Interviewer: The target is the antitoxin MqsA from Escherichia coli: MKCPVCHQGEMVSGIKDIPYTFRGRKTVLKGIHGLYCVHCEESIMNKEESDAFMAQVKAFRASVNAETVAPEFIVKVRKKLSLTQKEASEIFGGGVNAFSRYEKGNAQPHPSTIKLLRVLDKHPELLNEIR

The starting minibinder is: NPFDALSEILRKMRAGEDEVYIEVYDDDGDLLIFEATKIRDPDYYFARVTVYDEDDDPIKFLVLVREQ

Co-folded model of the target and the binder:
């Protein structure tokens, strides 16, 4: 069938890997079945195919969120580093009130910030390399 | 949940809506937005679905609403 969006390409049955980003974490969602336009990259999916696609999206979002940290851990590391919430927000980013939100449980730090906090928990002297 | 949003889009478009907007919050409270517009041709109706959140590039695809 001709692509219903661009009207130039044929829709061809295929499998594509689709990039997806959530909270700064990137993945490639593998094996996404559908009809794909050879011209404009448009895709057509039936219900089973779109449900499978959304299941991969949901699974990746859940895996990113499973990398979260307890507010109590964030407080522990900040105090070990002798930082105020304001200083921590300036050093690690996320905005002026970021660490207040993290420590209240109202937000999670970006995954890269979580990893940095874990390194600094073990090696607090390394703070001097990033301030 | 994302499965309910796709089913709801199809239900609303089959009932005659040309545009659908649905906000979904996942189990962790993170927002996922579904927007859909109807694309009609002589033989098929499609929903053009865009799925996105606040900060990331959208994903887009067509789903068959019905055959003519």
């Amino acid at each position: 069938m001709k692509c219903p969006v661009c009207h130039q390409g044929e829709m061809v049955s295929g499998i594509k890997d689709i990039p997806y980003t959530f909270r700064g974490r990137k993945t490639v969602l593998k094996g996404i079945h559908g009809l794909y336009c050879v011209h404009c990259e448009e895709s057509i999916m039936n219900k089973e195919e779109s449900d499978a696609f959304m299941a991969q999206v949901k699974a990746f979002r859940a895996s990113v969120n499973a990398e979260t940290v307890a507010p109590e851990f964030i407080v522990k590391v900040r105090k070990k580093l002798s930082l105020t919430q304001k200083e921590a927000s300036e050093i690690f980013g996320g905005g002026v009130n970021a660490f207040s939100r993290y420590e209240k449980g109202n937000a999670q730090p970006h995954p890269s910030t979580i990893k940095l906090l874990r390194v600094l928990d073990k090696h607090p002297e390394l703070l001097n390399e990033i301030r | 949940n994302p499965f309910d949003a796709l089913s709801e889009i199809l239900r609303k478009m089959r009932a005659g809506e040309d545009e659908v907007y649905i906000e979904v919050y996942d189990d962790d409270g993170d927002l996922l937005i579904f927007e859909a517009t109807k694309i009609r041709d002589p033989d098929y109706y499609f929903a053009r679905v865009t799925v996105y959140d606040e900060d990331d590039d959208p994903i887009k695809f067509l789903v068959l609403v019905r055959e003519q």

All structures and binding outcomes here are computed, not measured.

What happens with binder Leu31 to Asp, in strand 2?

Designer: It scores level with the start. Either residue hydrogen-bonds to target Arg61 through its backbone, which may be why the side chain matters little. The start remains the incumbent.

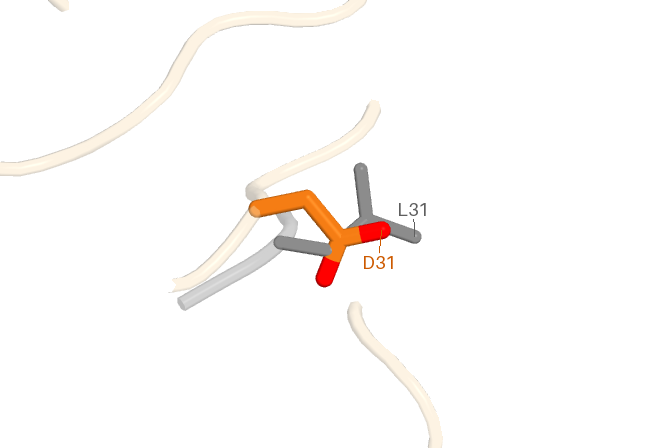
Leu31 to Asp, with no target residue near enough to draw; close-ups show old side chains gray, new ones orange and target residues blue. Dashes in these pictures mark polar contacts in a single prediction; a bond that most other predictions lack is treated as absent in the text.

Interviewer: How about Asp26 to Gln, Phe46 to Tyr and Asp56 to Phe?

Designer: The predicted effect is neutral, so none is kept. Gln26 loses the salt bridge to target Arg61, Tyr46 keeps target Pro4 and Ile44 but leaves Met1, and Phe56 leaves target Thr21 and Phe22. New contacts, including a salt bridge from binder Asp27 to target Lys122, may compensate.

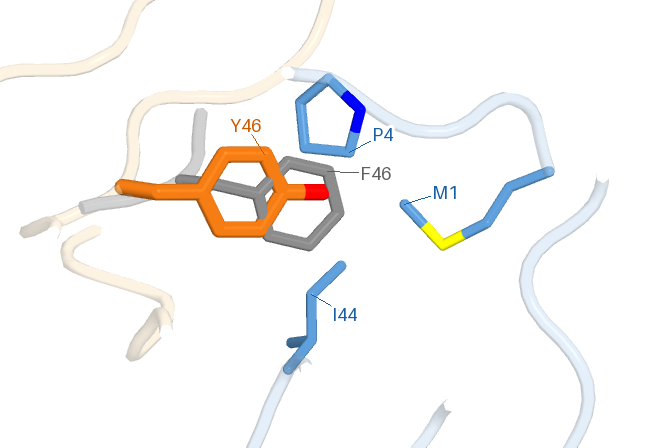
Phe46 to Tyr, with target Met1, Pro4 and Ile44.

Interviewer: And Leu6 to Asn, in the binder's helix?

Designer: Predicted binding is about the same. Packing against target Ser50 becomes a hydrogen bond to it, apparently an even trade. Leu6 stays.

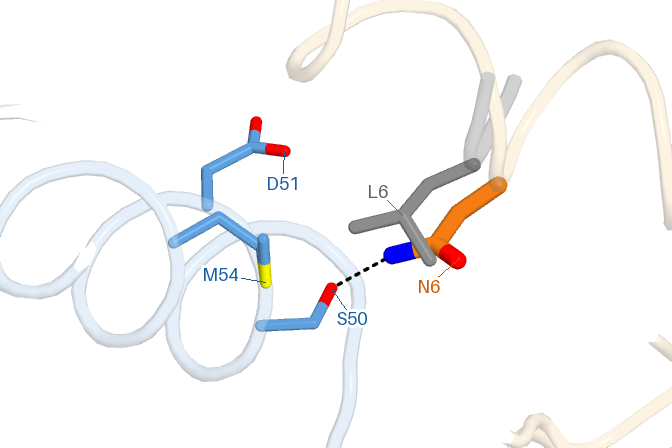
Leu6 to Asn, with target Ser50, Asp51 and Met54.

Interviewer: What about Asp41 to Ile, Tyr44 to Met and Arg48 to Asn, in strands 2 and 3?

Designer: This variant scores far below the incumbent and cannot be placed reliably on the target. In the incumbent, Asp41 grazes target Pro4, Tyr44 rests against target Met1, and Arg48 pairs with target Glu42. No single substitution can be blamed.

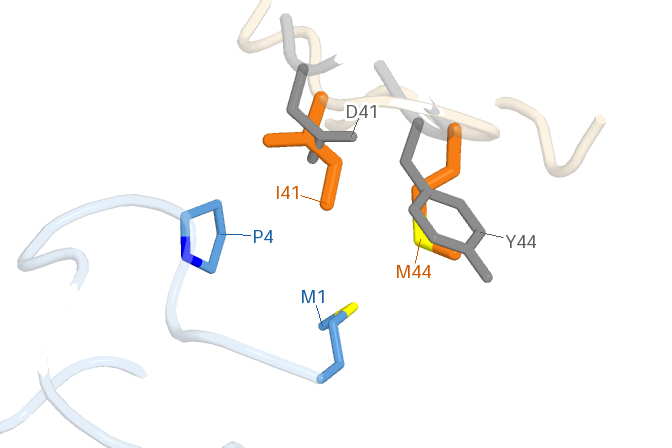
Asp41 to Ile and Tyr44 to Met, with target Met1 and Pro4.

Interviewer: Phe3 to Gln, Leu62 to Ile and Val63 to Tyr?

Designer: They are predicted to impair binding severely, leaving the docking uncertain. Helix residue Phe3 normally covers target Asp51, Met54 and Ala55. In strand 4, Leu62 pairs its backbone with target Ser43 and Met45, while Val63 brushes target Met45 and Ser50. Lost aromatic packing or disturbed strand pairing could be responsible.

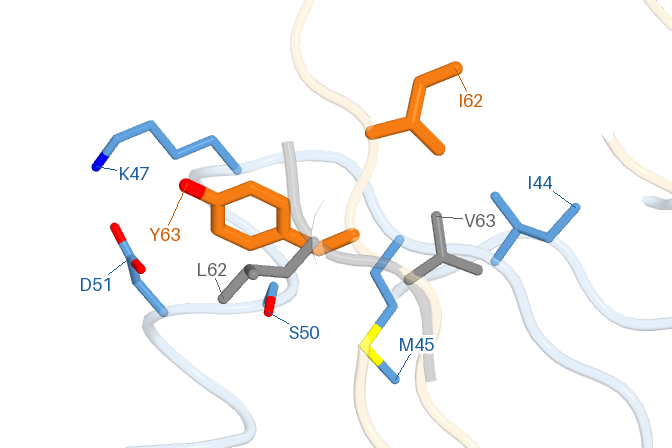
Leu62 to Ile and Val63 to Tyr, old binder overlaid on the new pose, with target Ile44, Met45, Lys47, Ser50 and Asp51.

Interviewer: How about Ser7 to Asp with Val63 to Leu?

Designer: This pair is predicted to improve binding and becomes the incumbent. Ser7 hydrogen-bonds to target Lys47, whereas the negative Asp7 forms a salt bridge and lies against it. Leu63 lightly touches the target from Met45 to Lys47, plus Ser50. Binder Leu6 and Leu10 also settle against that lysine, and binder Leu64 pairs its backbone with target Met45. Charge matching and extended strand pairing are both plausible causes, but I cannot separate them.

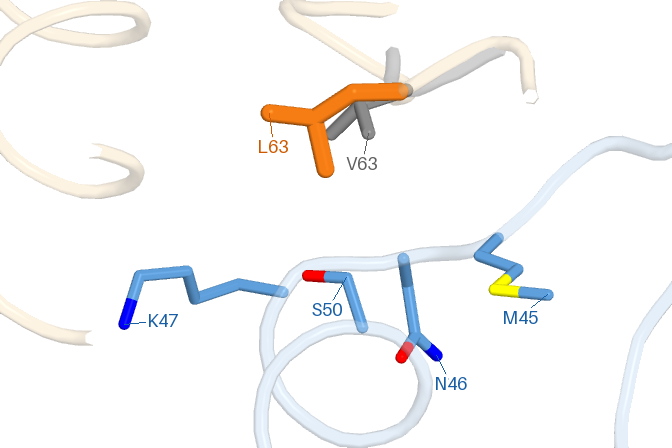
Val63 to Leu, with target Met45, Asn46, Lys47 and Ser50.

Interviewer: What does Leu10 to Ile do in that design's helix?

Designer: It ties with the incumbent and is not kept. Either hydrophobic side chain rests against target Lys47, whose long stem offers a nonpolar surface.

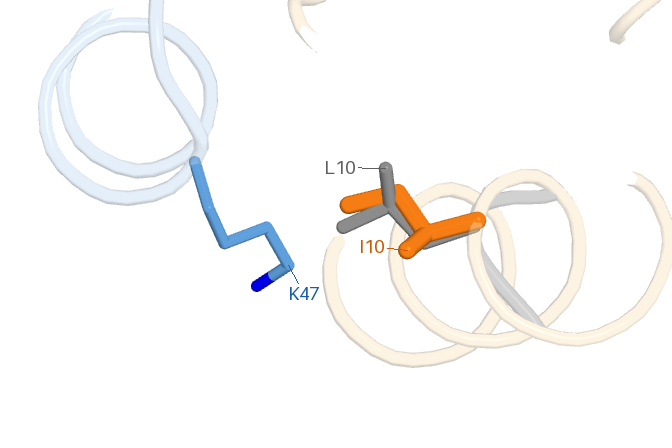
Leu10 to Ile, with target Lys47.

Interviewer: And Asp56 to Asn with Leu63 to Tyr?

Designer: That is expected to hurt greatly. Loop residue 56 shifts from target Thr21 to Tyr20 and Phe22. Tyr63 presses on target Asn46 and Lys47, while binder Phe3 and Leu6 lose target Met54. The bulky ring may displace the helix, though this variant does not isolate it.

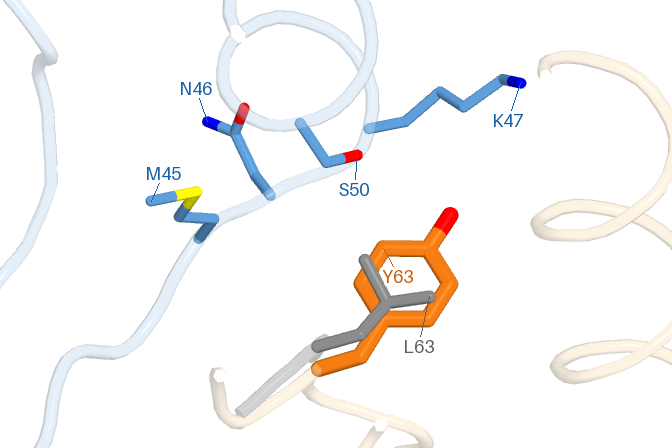
Leu63 to Tyr, with target Met45, Asn46, Lys47 and Ser50.

Interviewer: Asp7 to Leu, Leu10 to Ile and Asp56 to Gly?

Designer: Together they make little predicted difference, and the incumbent stands. Leu7 gives up the salt bridge but, like Ile10, still lies against target Lys47. Gly56 loses target Thr21, while binder Asp55 gains contact with target Arg23. The salt bridge seems dispensable in this combination.

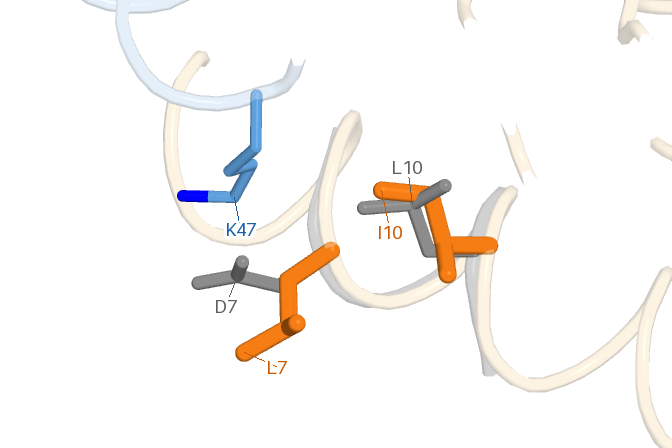
Asp7 to Leu and Leu10 to Ile, with target Lys47.

Interviewer: What about Asp30 to Asn and Arg48 to Ser?

Designer: The variant scores alongside the incumbent, which stays. Salt bridges to target Arg23 and Glu42 disappear, though Asn30, in strand 2, retains target Phe22 and Asn65. Those charge pairs may add little, as is common where water competes for them.

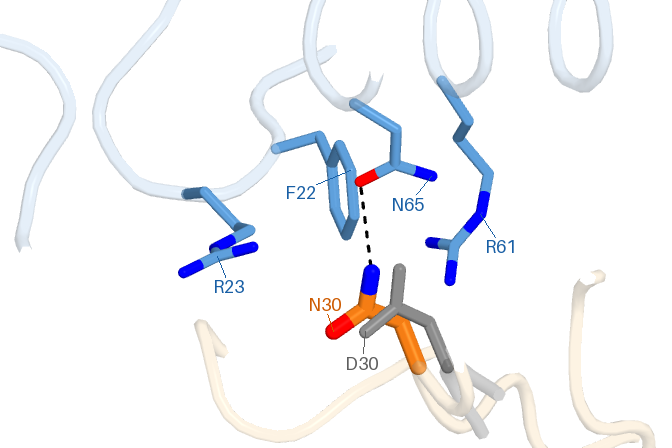
Asp30 to Asn, with target Phe22, Arg23, Arg61 and Asn65.

Interviewer: And Arg48 to Met with Phe61 to Asn?

Designer: The predicted effect is strongly negative, with no dependable arrangement of the complex. In the incumbent, Arg48 pairs with target Glu42, and Phe61 in strand 4 nestles against target Met45, Ser50 and Phe53. Since serine is tolerated at 48, I suspect the small polar residue replacing a ring on a largely hydrophobic patch, but that is an inference.

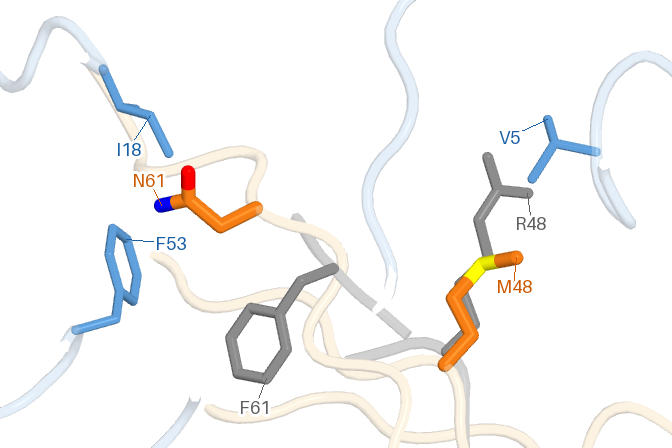
Phe61 to Asn and Arg48 to Met, old binder overlaid on the new pose, with target Val5, Ile18 and Phe53.

Interviewer: Asp7 to Leu and Leu10 to Ile, now with Arg66 to Ser?

Designer: Expected binding hardly moves, so none is adopted. Leu7 and Ile10 touch target Lys47, and binder Asp4 takes over the salt bridge, although Phe3 loses its packing on the target. Position 66 makes no lasting target contact either way.

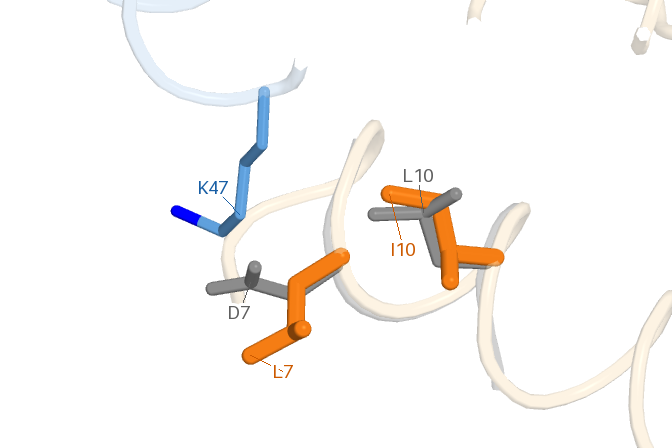
Asp7 to Leu and Leu10 to Ile, old binder overlaid on the new pose, with target Lys47.

Interviewer: How do Asp26 to Glu and Tyr44 to Ile fare?

Designer: They score even with the incumbent and are left out. Glu26, in strand 1, preserves the salt bridge to target Arg61, and Ile44 still meets target Met1. Each seems to retain the relevant chemistry.

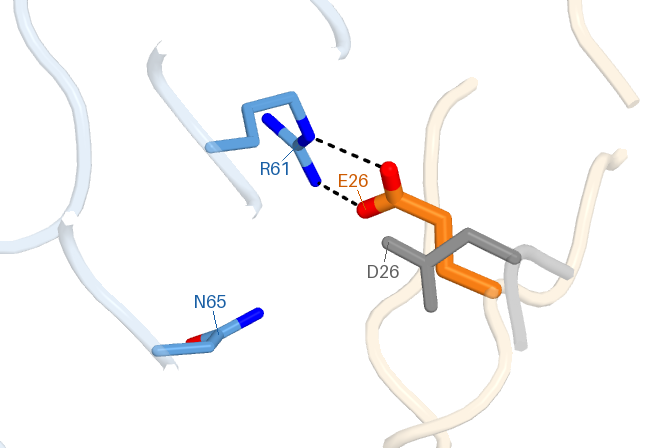
Asp26 to Glu, with target Arg61 and Asn65.

Interviewer: What about Leu63 to Thr alone?

Designer: It is predicted to impair binding sharply, and the binder's placement becomes unreliable. Leu63 only skims target Met45, Asn46, Lys47 and Ser50, so its contacts hardly explain this. Because similarly shaped valine is tolerated in the start, threonine's polar hydroxyl may be what unsettles the pairing strand.

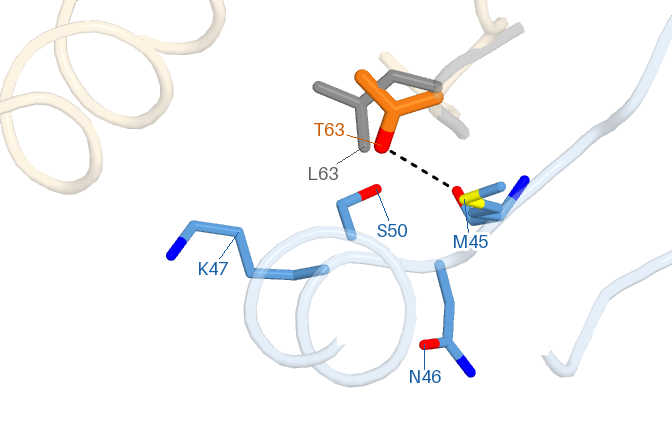
Leu63 to Thr, with target Met45, Asn46, Lys47 and Ser50.

Interviewer: Leu10 to Ile, Asp56 to Gly and Asp57 to Asn?

Designer: This variant scores above the incumbent and replaces it. Ile10 keeps target Lys47, and Gly56 releases target Thr21. Whereas Asp57 has no stable partner on the target, Asn57 lies against that threonine and hydrogen-bonds to its backbone. The other substitutions appear in neutral variants, which hints at Asn57, but it may depend on glycine's flexibility next door.

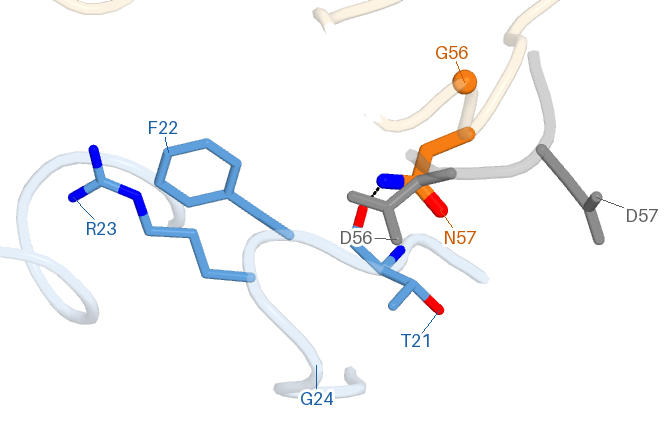
Asp57 to Asn and Asp56 to Gly, with target Thr21, Phe22, Arg23 and Gly24.

Interviewer: And Pro2 to Val, where the helix begins?

Designer: The predicted effect is negligible, so Pro2 stays. Both small nonpolar residues sit against target Met54, apparently equally well.

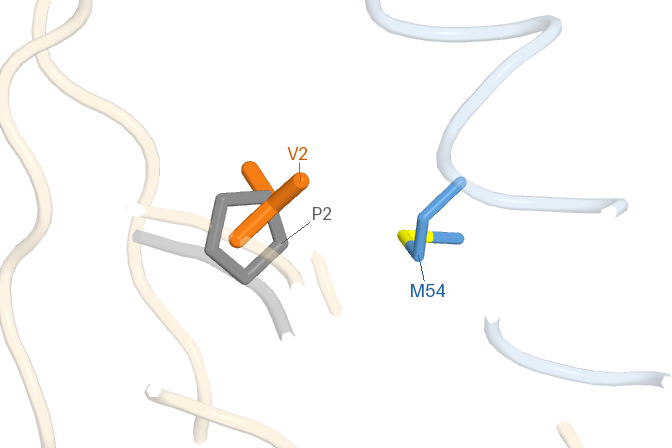
Pro2 to Val, with target Met54.

Interviewer: What does Arg66 to Gly do, in strand 4?

Designer: It is expected to help slightly and is carried forward. Neither residue holds a target contact, so any benefit is probably indirect. Binder Asp27 gains a salt bridge to target Lys58, but the contacts do not show why.

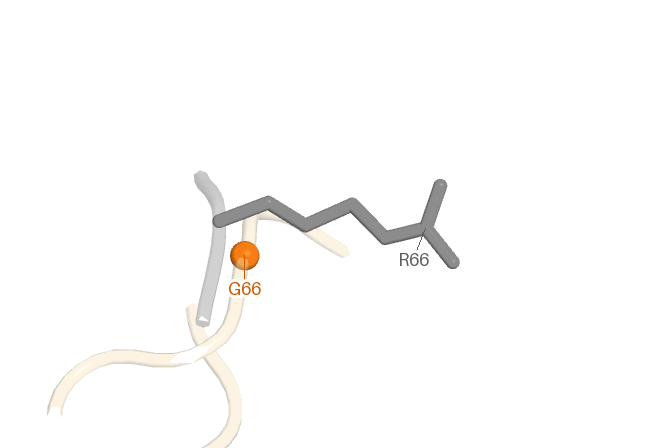
Arg66 to Gly, with no target residue near enough to draw.

Interviewer: And Leu63 to Arg?

Designer: It scores far below the incumbent, with no trustworthy docked structure. A long positive side chain may fit poorly where leucine brushes target Met45 and the likewise positive Lys47. Along with the threonine and tyrosine variants, this suggests a need for a moderately sized nonpolar residue.

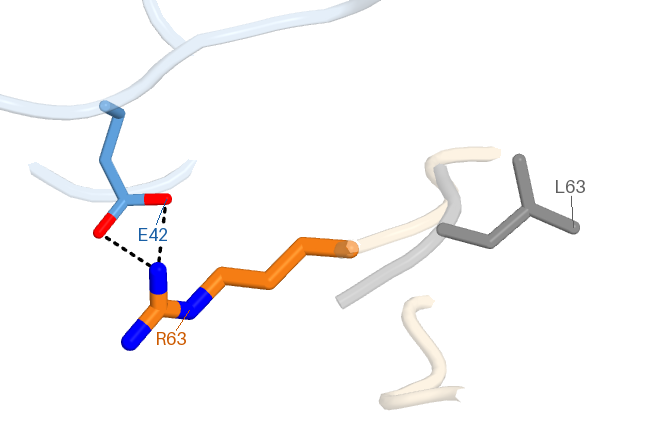
Leu63 to Arg, old binder overlaid on the new pose, with target Glu42.

Interviewer: Which design ranks highest overall?

Designer: The one carrying Ser7 to Asp, Leu10 to Ile, Asp56 to Gly, Asp57 to Asn, Val63 to Leu and Arg66 to Gly. It scores far above the start, with a confidently predicted interface: NPFDALDEIIRKMRAGEDEVYIEVYDDDGDLLIFEATKIRDPDYYFARVTVYDEDGNPIKFLLLVGEQ

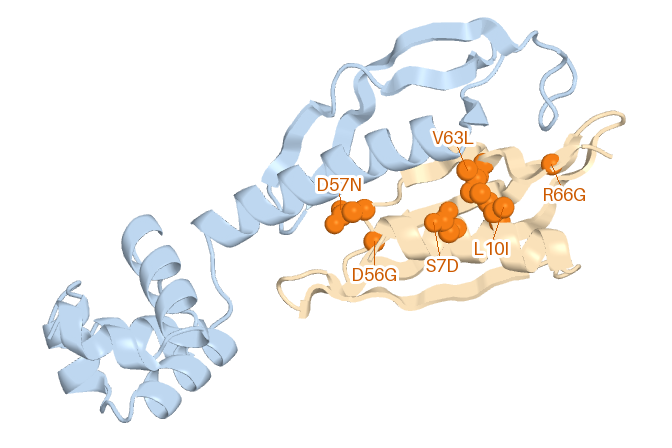
The whole final complex, target pale blue and binder pale orange, with side chains that differ from the start as orange spheres.

Interviewer: What does this target want from a binder?

Designer: The predictions favor a strand that pairs with the backbone of target Ser43 and Met45 through binder Leu62 and Leu64, with aromatic Phe61 against target Phe53 and a nonpolar residue such as leucine at 63. Beside it, they favor a helix with hydrophobic residues at 2 and 3 near target Met54, aspartate or leucine at 7, and leucine or isoleucine at 10, both against target Lys47. A loop with Gly56 and Asn57 appears to suit target Thr21.

Acidic binder residues complement target Arg23, Lys58 and Arg61, though several salt bridges seem replaceable. The predictions chiefly argue against polar or charged residues at binder position 63. Less certainly, because the substitutions come in groups, they argue against a bulky ring there, losing the ring at 61, or changing 41, 44 and 48 together.